Reading substitutions in a minibinder against a trehalose utilisation protein

The target is a trehalose utilisation protein from Bacillales, or possibly one domain of it.

Target sequence: MKSIYAIVGDYYHAEEPIRQSLNLAMKPLIDSGSYTLEYISAEELMERLATKPAAVILFKEDRINPKDEIIQSWLTEDISAAIVRYVEEGGGFLNWHSGLASYPPDSAFVNMLRGYFISHPPKNQVVRYQGTLPLDNSKEGSKEITFEIMDEHYFVSCDEANTSVFLRSASIDGSSIAGWQHPFGQGKVCCVTPAHNKEGLLHDSMIELLQSSVQAVL

Starting binder sequence: MSDQRRVSELAKRVTLRRFLELFNEFLADYLEENSLSVELDGGRYYLYKHGDDGEAEPILVANSPYNLYAVFRDIVPDEVRRRFLDFAERR

Predicted starting complex, target first:
Amino acid sequence: MKSIYAIVGDYYHAEEPIRQSLNLAMKPLIDSGSYTLEYISAEELMERLATKPAAVILFKEDRINPKDEIIQSWLTEDISAAIVRYVEEGGGFLNWHSGLASYPPDSAFVNMLRGYFISHPPKNQVVRYQGTLPLDNSKEGSKEITFEIMDEHYFVSCDEANTSVFLRSASIDGSSIAGWQHPFGQGKVCCVTPAHNKEGLLHDSMIELLQSSVQAVL
Amino acid sequence: MSDQRRVSELAKRVTLRRFLELFNEFLADYLEENSLSVELDGGRYYLYKHGDDGEAEPILVANSPYNLYAVFRDIVPDEVRRRFLDFAERR
Repeated sequence: MKSIYAIVGDYYHAEEPIRQSLNLAMKPLIDSGSYTLEYISAEELMERLATKPAAVILFKEDRINPKDEIIQSWLTEDISAAIVRYVEEGGGFLNWHSGLASYPPDSAFVNMLRGYFISHPPKNQVVRYQGTLPLDNSKEGSKEITFEIMDEHYFVSCDEANTSVFLRSASIDGSSIAGWQHPFGQGKVCCVTPAHNKEGLLHDSMIELLQSSVQAVL
Repeated sequence: MSDQRRVSELAKRVTLRRFLELFNEFLADYLEENSLSVELDGGRYYLYKHGDDGEAEPILVANSPYNLYAVFRDIVPDEVRRRFLDFAERR
């Protein structure tokens, strides 16, 4: 039985819908008896990394107080270095939606992710996601996925030359990379941009994408 | 030092409001020439596009000075952006 830790929720993203989405995606892994899922706080992370979980899932932006003029961050250089070392030594890291947001682009953490959030349009749009599922523990190749949600359209920067892009997004406002994965040392990194709102988080295809993304880092 | 690191270091030294003041001071002509403006509201930068009728439509939201700088990577030449960093770092 291996542990998976999830840190979810921030000022702009209520924890409840995120937990609901992730619990649905994780159900097969938990029901098999192979893994446990535990929701932890950002403050617990360094202590919990020492227990060497199979994976960490992050849906939380860096800023504690985004409405203030002087911004405070939870991800210190020490925590950033600890995450990077954990993954280099074999850990899995799934960085999900706001897990891409507001982290310093020159940090070791963002260097490990090989991408970061830039901006989004102020209004929700119909966003079409198209590509393949990131999990490929199989030798049969990648399963295609296509879905649309009315949601916040995340535009990201991604170091495409040094990662494997599996998902892209498009709306009337433009297009972006929306999912990428790569090995990192002895570990694995996967990043996905959907979704912000409850309807998007609970969409059947989002659940399928999320399940595959968790398995891709195990 | 890369532009990424320079912007990150600058962002540690200034408030969101102060960064916008420097940005607007240096890039005023480029913004006007492209019918753009930037405002800070609720801790986030809003990029507006101005139409022929004078109506402004918000088109992008950027959470940080780095994000705002990154949005403008495609709008202004590299040399101008680097001169902005030189300008801002001296203030």

Every structure and binding outcome here comes from computation, and none from experiment.

In the starting binder, the first parent, Asn67 of helix 3 hydrogen-bonds to the backbone of target Phe117 and rests against target Ile118. Is asparagine 67 to aspartate a neutral change for binding?

Prediction: No, it is highly detrimental, and the parent stays. The mutant cannot be placed reliably on the target. Aspartate adds a charge and lacks the amide hydrogen-bond donor, which may matter in this parent.

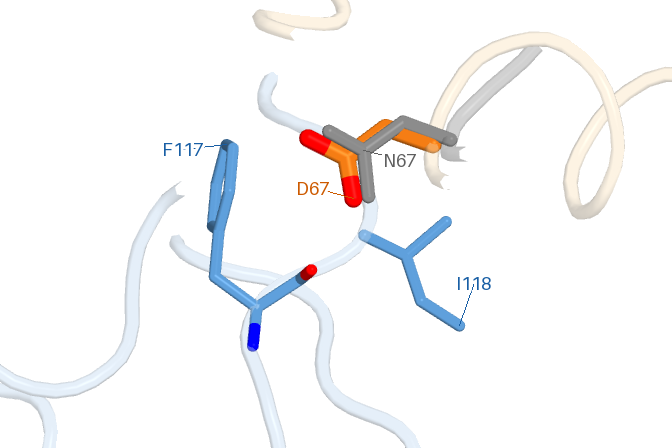
Binder asparagine 67 to aspartate near target Phe117 and Ile118, with the old side chain gray, the new one orange and target residues blue. Throughout, dashed lines are the polar contacts of just the one model drawn; the text follows the consensus of the predictions, so the two can differ.

Binder Ser8, in helix 1, hydrogen-bonds to target Asp106. Binder Arg44, in strand 2, lies against target Tyr12 and hydrogen-bonds to target His120. Would serine 8 to alanine with arginine 44 to glutamate hurt binding?

Prediction: Yes, it should hurt, so neither is kept. Glu44 stays on Tyr12 and forms a salt bridge with target Arg63, but both old hydrogen bonds go, and binder Leu60 leaves target Phe155. Either substitution could be responsible.

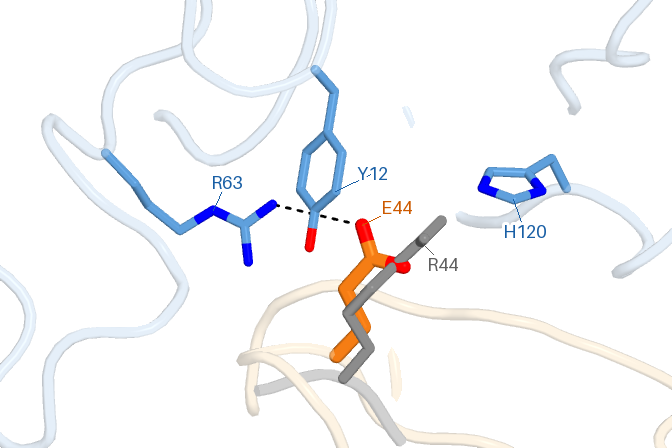
Binder arginine 44 to glutamate near target Tyr12, Arg63 and His120.

Binder Gln4, in helix 1, only grazes target Pro105 and Tyr116. Does glutamine 4 to glutamate make the binder less effective?

Prediction: No, it is about equally effective, and the parent stays. Glu4 has no lasting contact, while binder Arg17 gains a salt bridge with target Glu69. There was probably little to lose here.

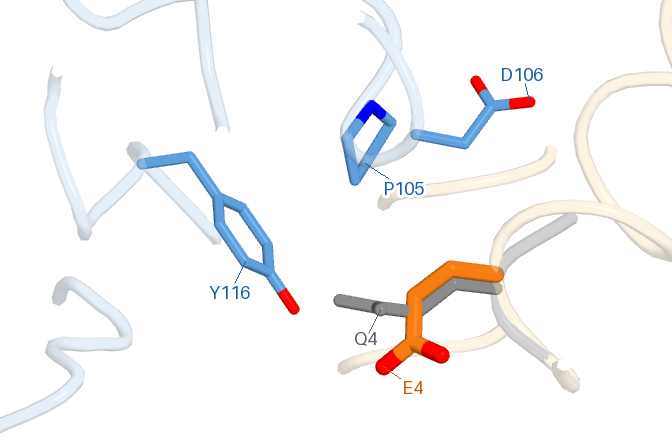
Binder glutamine 4 to glutamate near target Pro105, Asp106 and Tyr116.

Binder Val71, in helix 3, lightly brushes target Ile118 and Ser119. Should valine 71 to asparagine be a priority when choosing binders to make?

Prediction: No, binding falls sharply, and it is dropped. No dependable complex emerges. Such light contacts do not explain the fall, though a polar side chain might unsettle the helix's packing.

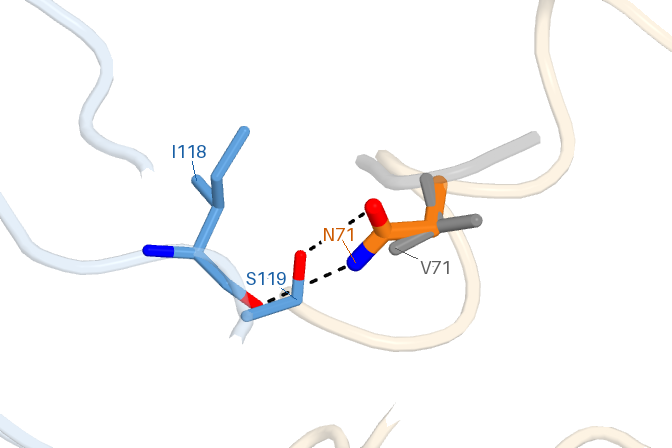
Binder valine 71 to asparagine near target Ile118 and Ser119.

Binder Ser8 hydrogen-bonds to target Asp106, and the binder's loop residue Gly42 skims target Tyr12, Pro66 and Lys67. Up, down or flat: how does serine 8 to methionine with glycine 42 to methionine affect binding?

Prediction: Flat, so the parent stays. Met8 lies against target Pro104 and Asp106, and Met42 against Lys67. The added packing may just offset the lost hydrogen bond.

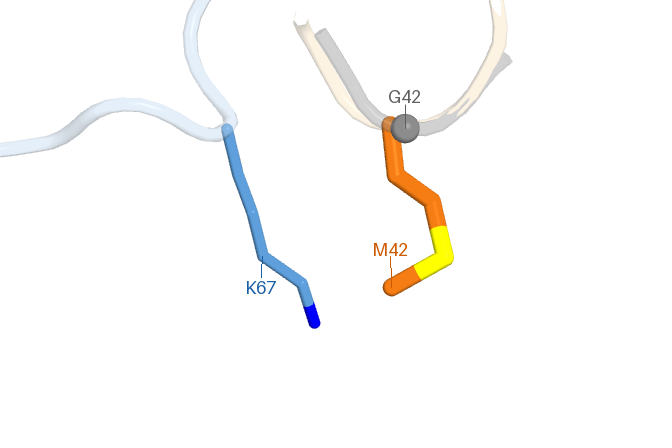
Binder glycine 42 to methionine near target Lys67.

Binder Arg5, in helix 1, presses against target Asp106 and forms a salt bridge with it. In what direction, if any, would arginine 5 to methionine move binding?

Prediction: It stays about level, and Arg5 remains. Met5 still touches Asp106 but carries no charge, suggesting that this salt bridge contributes little.

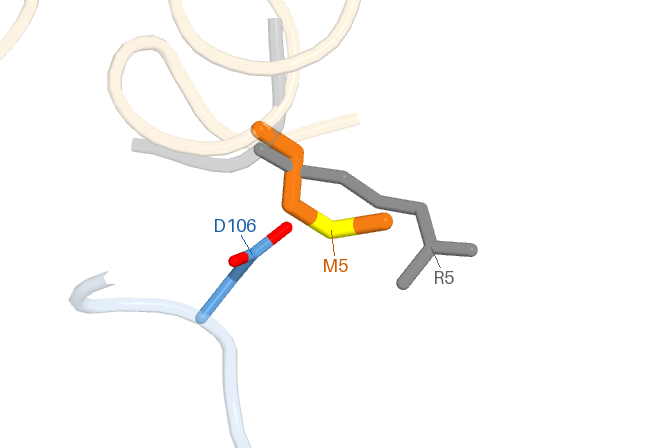
Binder arginine 5 to methionine near target Asp106.

The binder's loop residue Asn63 lies against target Arg63, makes a backbone hydrogen bond with it, and also hydrogen-bonds to target Ser102. Is asparagine 63 to aspartate neutral for binding?

Prediction: No, it is detrimental and is not kept. Asp63 holds the contacts with target Arg63 and adds a salt bridge, but loses Ser102. Binder Arg44 also ends up near that like-charged arginine. The neutral amide seems the better fit.

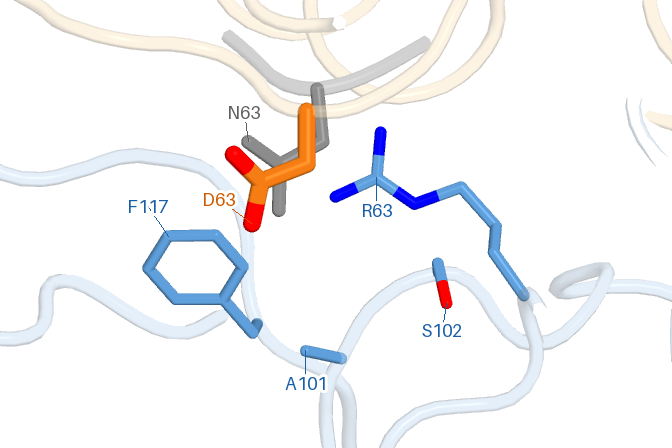
Binder asparagine 63 to aspartate near target Arg63, Ala101, Ser102 and Phe117.

Binder Val61, in strand 3, pairs backbone to backbone with target His120 and nestles against it and target Pro122. Binder Asn67 contacts target Phe117 and Ile118. Would valine 61 to glutamate with asparagine 67 to aspartate hurt binding?

Prediction: Yes, severely, and the parent stays. The mutant has no trustworthy bound position. Asp67 alone did the same in this parent, so the effect of Glu61 is unknown.

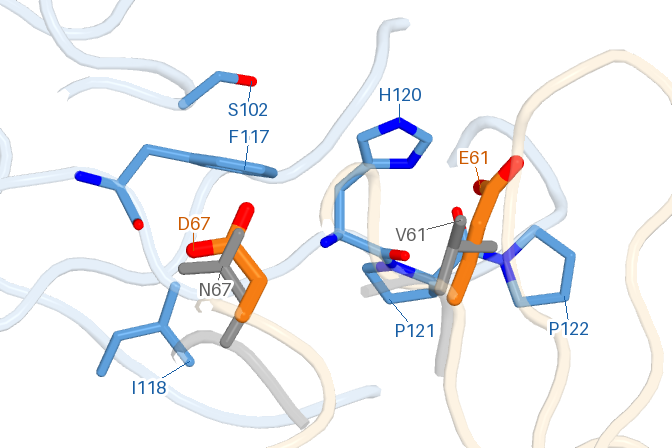
Binder valine 61 to glutamate and asparagine 67 to aspartate near target Ser102, Phe117, Ile118, His120, Pro121 and Pro122.

Binder Ala70, in helix 3, sits against target Ile118. Does alanine 70 to glutamate make the binder less effective?

Prediction: No, more effective, and this mutant becomes the parent. Glu70 still touches Ile118, and binder Glu57 gains a salt bridge with target Lys123. Glutamate may cover the isoleucine while keeping its charged tip in water, though the contacts do not settle the reason.

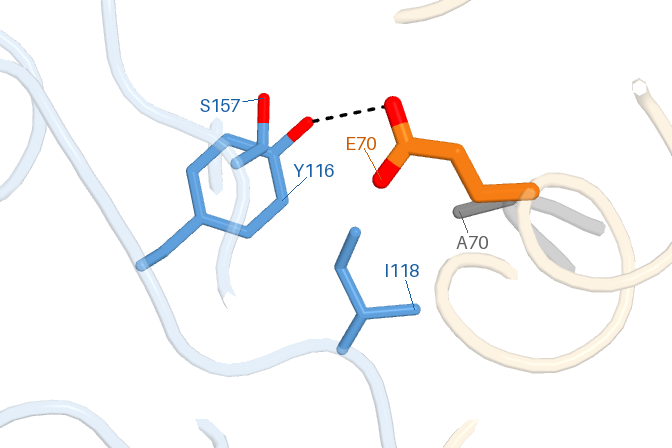
Binder alanine 70 to glutamate near target Tyr116, Ile118 and Ser157.

The binder's loop residues Ser64 and Val76 have no lasting contact with the target. Should serine 64 to threonine with valine 76 to isoleucine be a priority?

Prediction: Yes, binding rises, and both pass into the new parent. Thr64 now rests on target Ser102, Ile76 stays clear of the target, and binder Glu57 loses its salt bridge. Threonine's extra methyl may improve the fit, but an indirect effect of Ile76 is also possible.

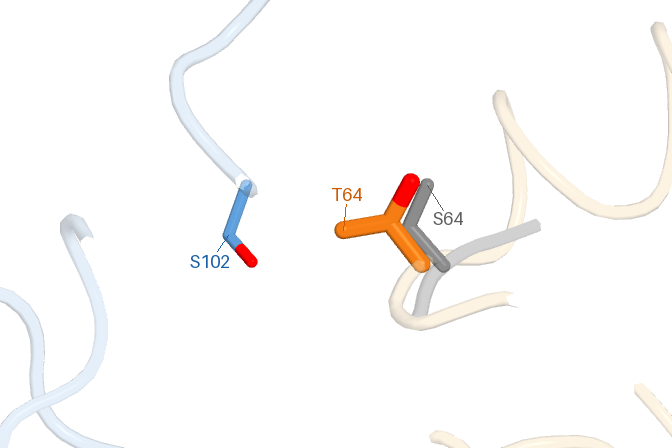
Binder serine 64 to threonine near target Ser102.

Binder Lys12, in helix 1, makes no regular target contact. In this parent, binder Glu70 hydrogen-bonds to target Tyr116 as well as touching Ile118. Up, down or flat for lysine 12 to glutamate with glutamate 70 to leucine?

Prediction: Down, so neither is kept. Leu70 lies against both target residues but cannot make the hydrogen bond, and binder Ser8 loses its bond to target Asp106. Glu12 touches nothing steadily, yet its reversed charge could share the blame.

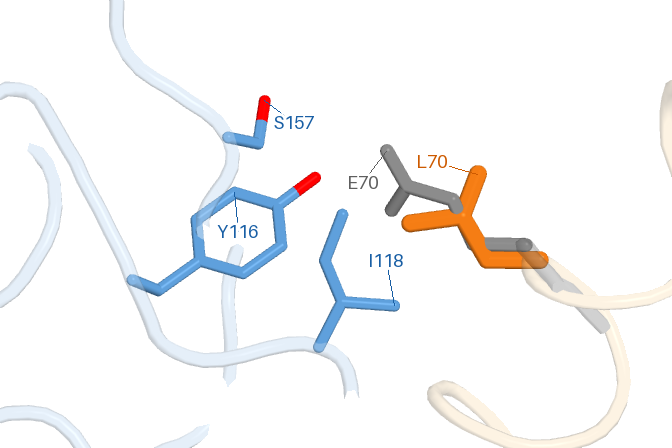
Binder glutamate 70 to leucine near target Tyr116, Ile118 and Ser157.

Binder Lys12 stands clear of the target, while binder Arg44 touches target Tyr12 and hydrogen-bonds to target His120. Which way, if any, would lysine 12 to serine with arginine 44 to tyrosine move binding?

Prediction: Downward, and the parent stays. Ser12 also stands clear. Tyr44 trades His120 for hydrogen bonds to target Tyr12 and Arg63, while binder Gln4, Leu16 and Gly42 lose contacts. The mutant may sit less well overall, for which either substitution could account.

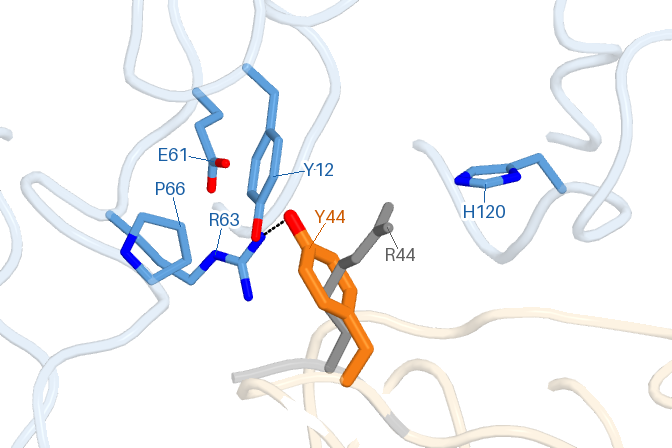
Binder arginine 44 to tyrosine near target Tyr12, Glu61, Arg63, Pro66 and His120.

Binder Arg44 contacts target Tyr12 and His120, and binder Glu70 contacts target Tyr116 and Ile118. Is arginine 44 to isoleucine with glutamate 70 to valine neutral for binding?

Prediction: No, it is detrimental, and both are dropped. Ile44 keeps only Tyr12 and Val70 only Ile118. Neither side chain can hydrogen-bond, which may explain the decline, although binder Val61 gains a backbone bond to target Ser119.

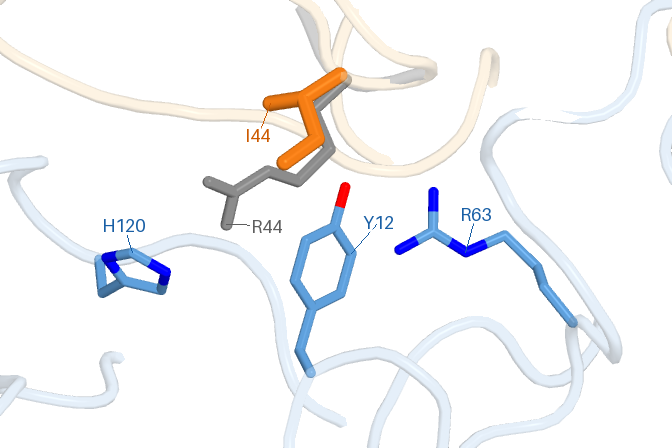
Binder arginine 44 to isoleucine near target Tyr12, Arg63 and His120.

Binder Arg44 hydrogen-bonds to target His120 beside Tyr12, and binder Asn67 to the backbone of target Phe117 beside Ile118. Would arginine 44 to leucine with asparagine 67 to tryptophan hurt binding?

Prediction: Yes, greatly, and the parent stays. Leu44 retains only Tyr12, and Trp67 lies against target Pro105 and Tyr116 instead. Binder Tyr66 loses Tyr116 and binder Leu60 loses target Phe155. The large ring may displace its neighbours, though its effect is not isolated.

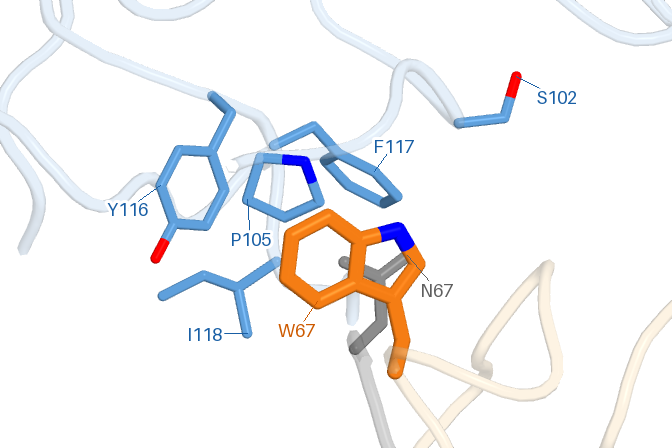
Binder asparagine 67 to tryptophan near target Ser102, Pro105, Tyr116, Phe117 and Ile118.

Binder Ser8 hydrogen-bonds to target Asp106, and binder Asn67 holds the backbone of target Phe117 while touching Ile118. Does serine 8 to valine with asparagine 67 to aspartate make the binder less effective?

Prediction: No, more effective, and both enter the new parent. Val8 fits against target Pro104, Pro105 and Asp106, while Asp67 only skims target Ser102, Phe117 and Ile118. Binder Gln4 gains a hydrogen bond to target Tyr116, and binder Thr64 reaches target Ile71. Valine plausibly suits the nonpolar proline rings. Asp67 was very damaging in the starting binder, so its effect appears to depend on the surrounding sequence.

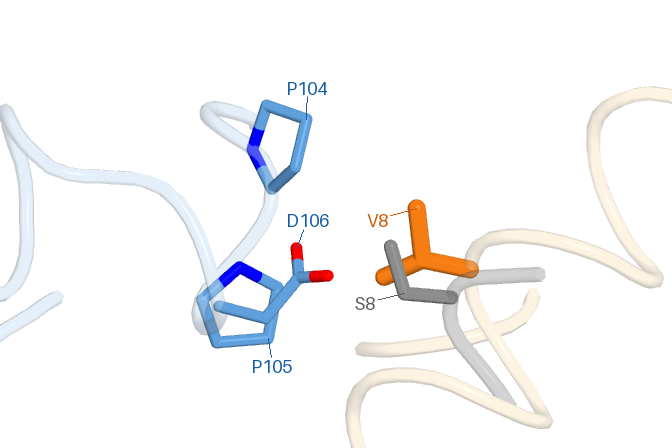
Binder serine 8 to valine near target Pro104, Pro105 and Asp106.

Binder Asp67 is in only faint contact with target Ser102, Phe117 and Ile118. Should aspartate 67 to glutamate be a priority?

Prediction: Not particularly, as binding is about unchanged, and Asp67 stays. The longer Glu67 hydrogen-bonds to the Ser102 backbone and rests on Phe117 and Ile118. This parent seems to accept either acid, with no gain from the added contacts.

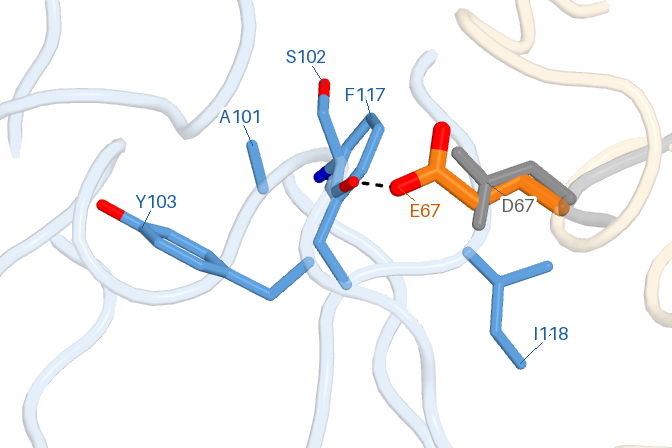
Binder aspartate 67 to glutamate near target Ala101, Ser102, Tyr103, Phe117 and Ile118.

Binder Arg17, in helix 2, makes a backbone hydrogen bond with target Glu69. Binder Glu70 lies against target Tyr116 and Ile118, hydrogen-bonding to the former. Up, down or flat for arginine 17 to methionine with glutamate 70 to alanine?

Prediction: Flat, so the parent stays. Met17 has no lasting contact, Ala70 keeps only Ile118, and binder Thr15 picks up target Ile70. Glu70 may matter less in this parent, or the substitutions may offset each other.

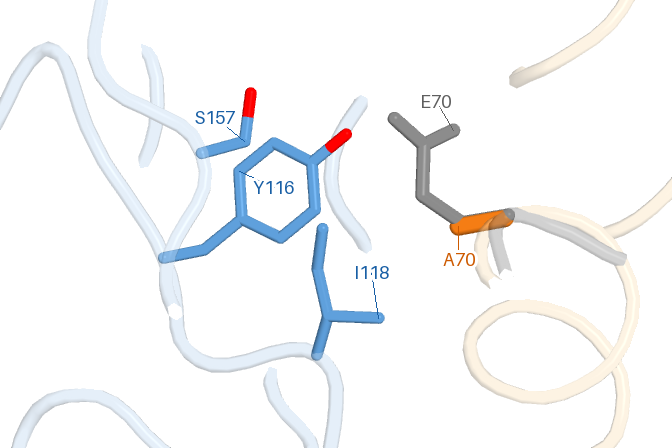
Binder glutamate 70 to alanine near target Tyr116, Ile118 and Ser157.

The binder's loop residue Gly43 grazes target Arg63, Pro66 and Lys67, and binder Pro58, in strand 3, rests on target Pro122. Which way, if any, would glycine 43 to tryptophan with proline 58 to tyrosine move binding?

Prediction: Steeply downward, and neither is kept. Trp43 lies against Pro66 and Lys67, and Tyr58 against Pro122. However, binder Val8 loses target Pro105 and Asp106, and binder Leu16 loses target Glu69. One or both rings may lever the binder out of place.

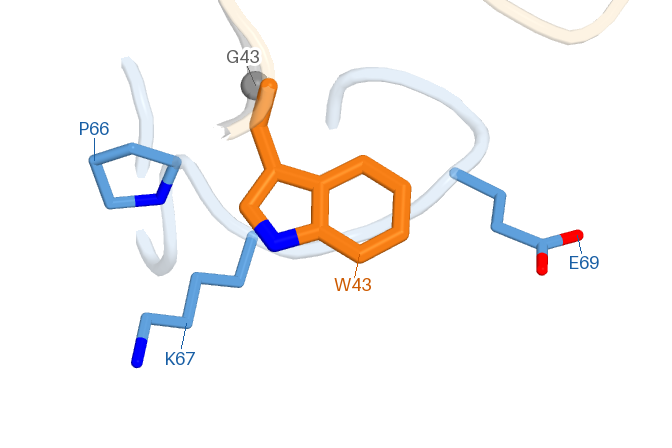
Binder glycine 43 to tryptophan near target Pro66, Lys67 and Glu69.

The best design overall carries serine 8 to valine, serine 64 to threonine, asparagine 67 to aspartate, alanine 70 to glutamate and valine 76 to isoleucine. It is predicted to bind far better than the start, with a confidently modelled interface.

Final binder sequence: MSDQRRVVELAKRVTLRRFLELFNEFLADYLEENSLSVELDGGRYYLYKHGDDGEAEPILVANTPYDLYEVFRDIIPDEVRRRFLDFAERR

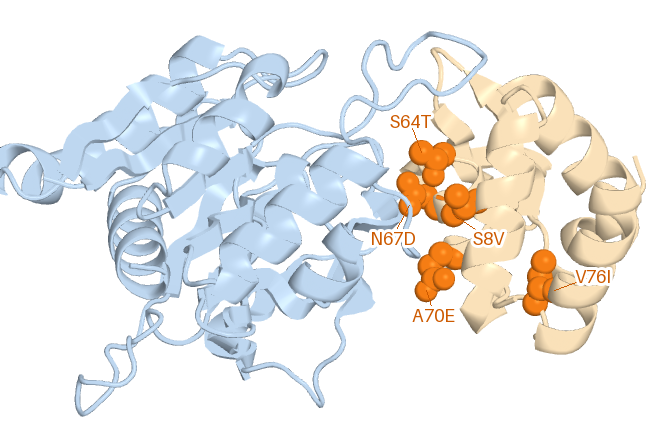
The whole final complex, with the target pale blue, the binder pale orange and side chains that differ from the start as orange spheres.

The predictions favor a binder that covers the target's Ser102 to Asp106 loop with a compact nonpolar Val8, an aromatic Tyr66 and a small Thr64, and offers a neutral Asn63 to target Arg63 and Ser102. Binder Leu60 and Val61 lie along target Phe155, His120 and Pro122, with Val61 pairing backbones, and binder Leu16 holds target Glu69 and Ile71. Beside target Tyr116 and Ile118, the predictions favor glutamate at binder position 70, though alanine is tolerated in one later pairing.

They also favor keeping binder Val71 and Arg44, although Arg44 is only ever replaced alongside another substitution. They disfavor asparagine at binder position 71, aspartate at 63, and the mutants with bulky rings at 67 or at 43 and 58. An acid at 67 is accepted only in the later background, and an added salt bridge does not by itself promise better predicted binding.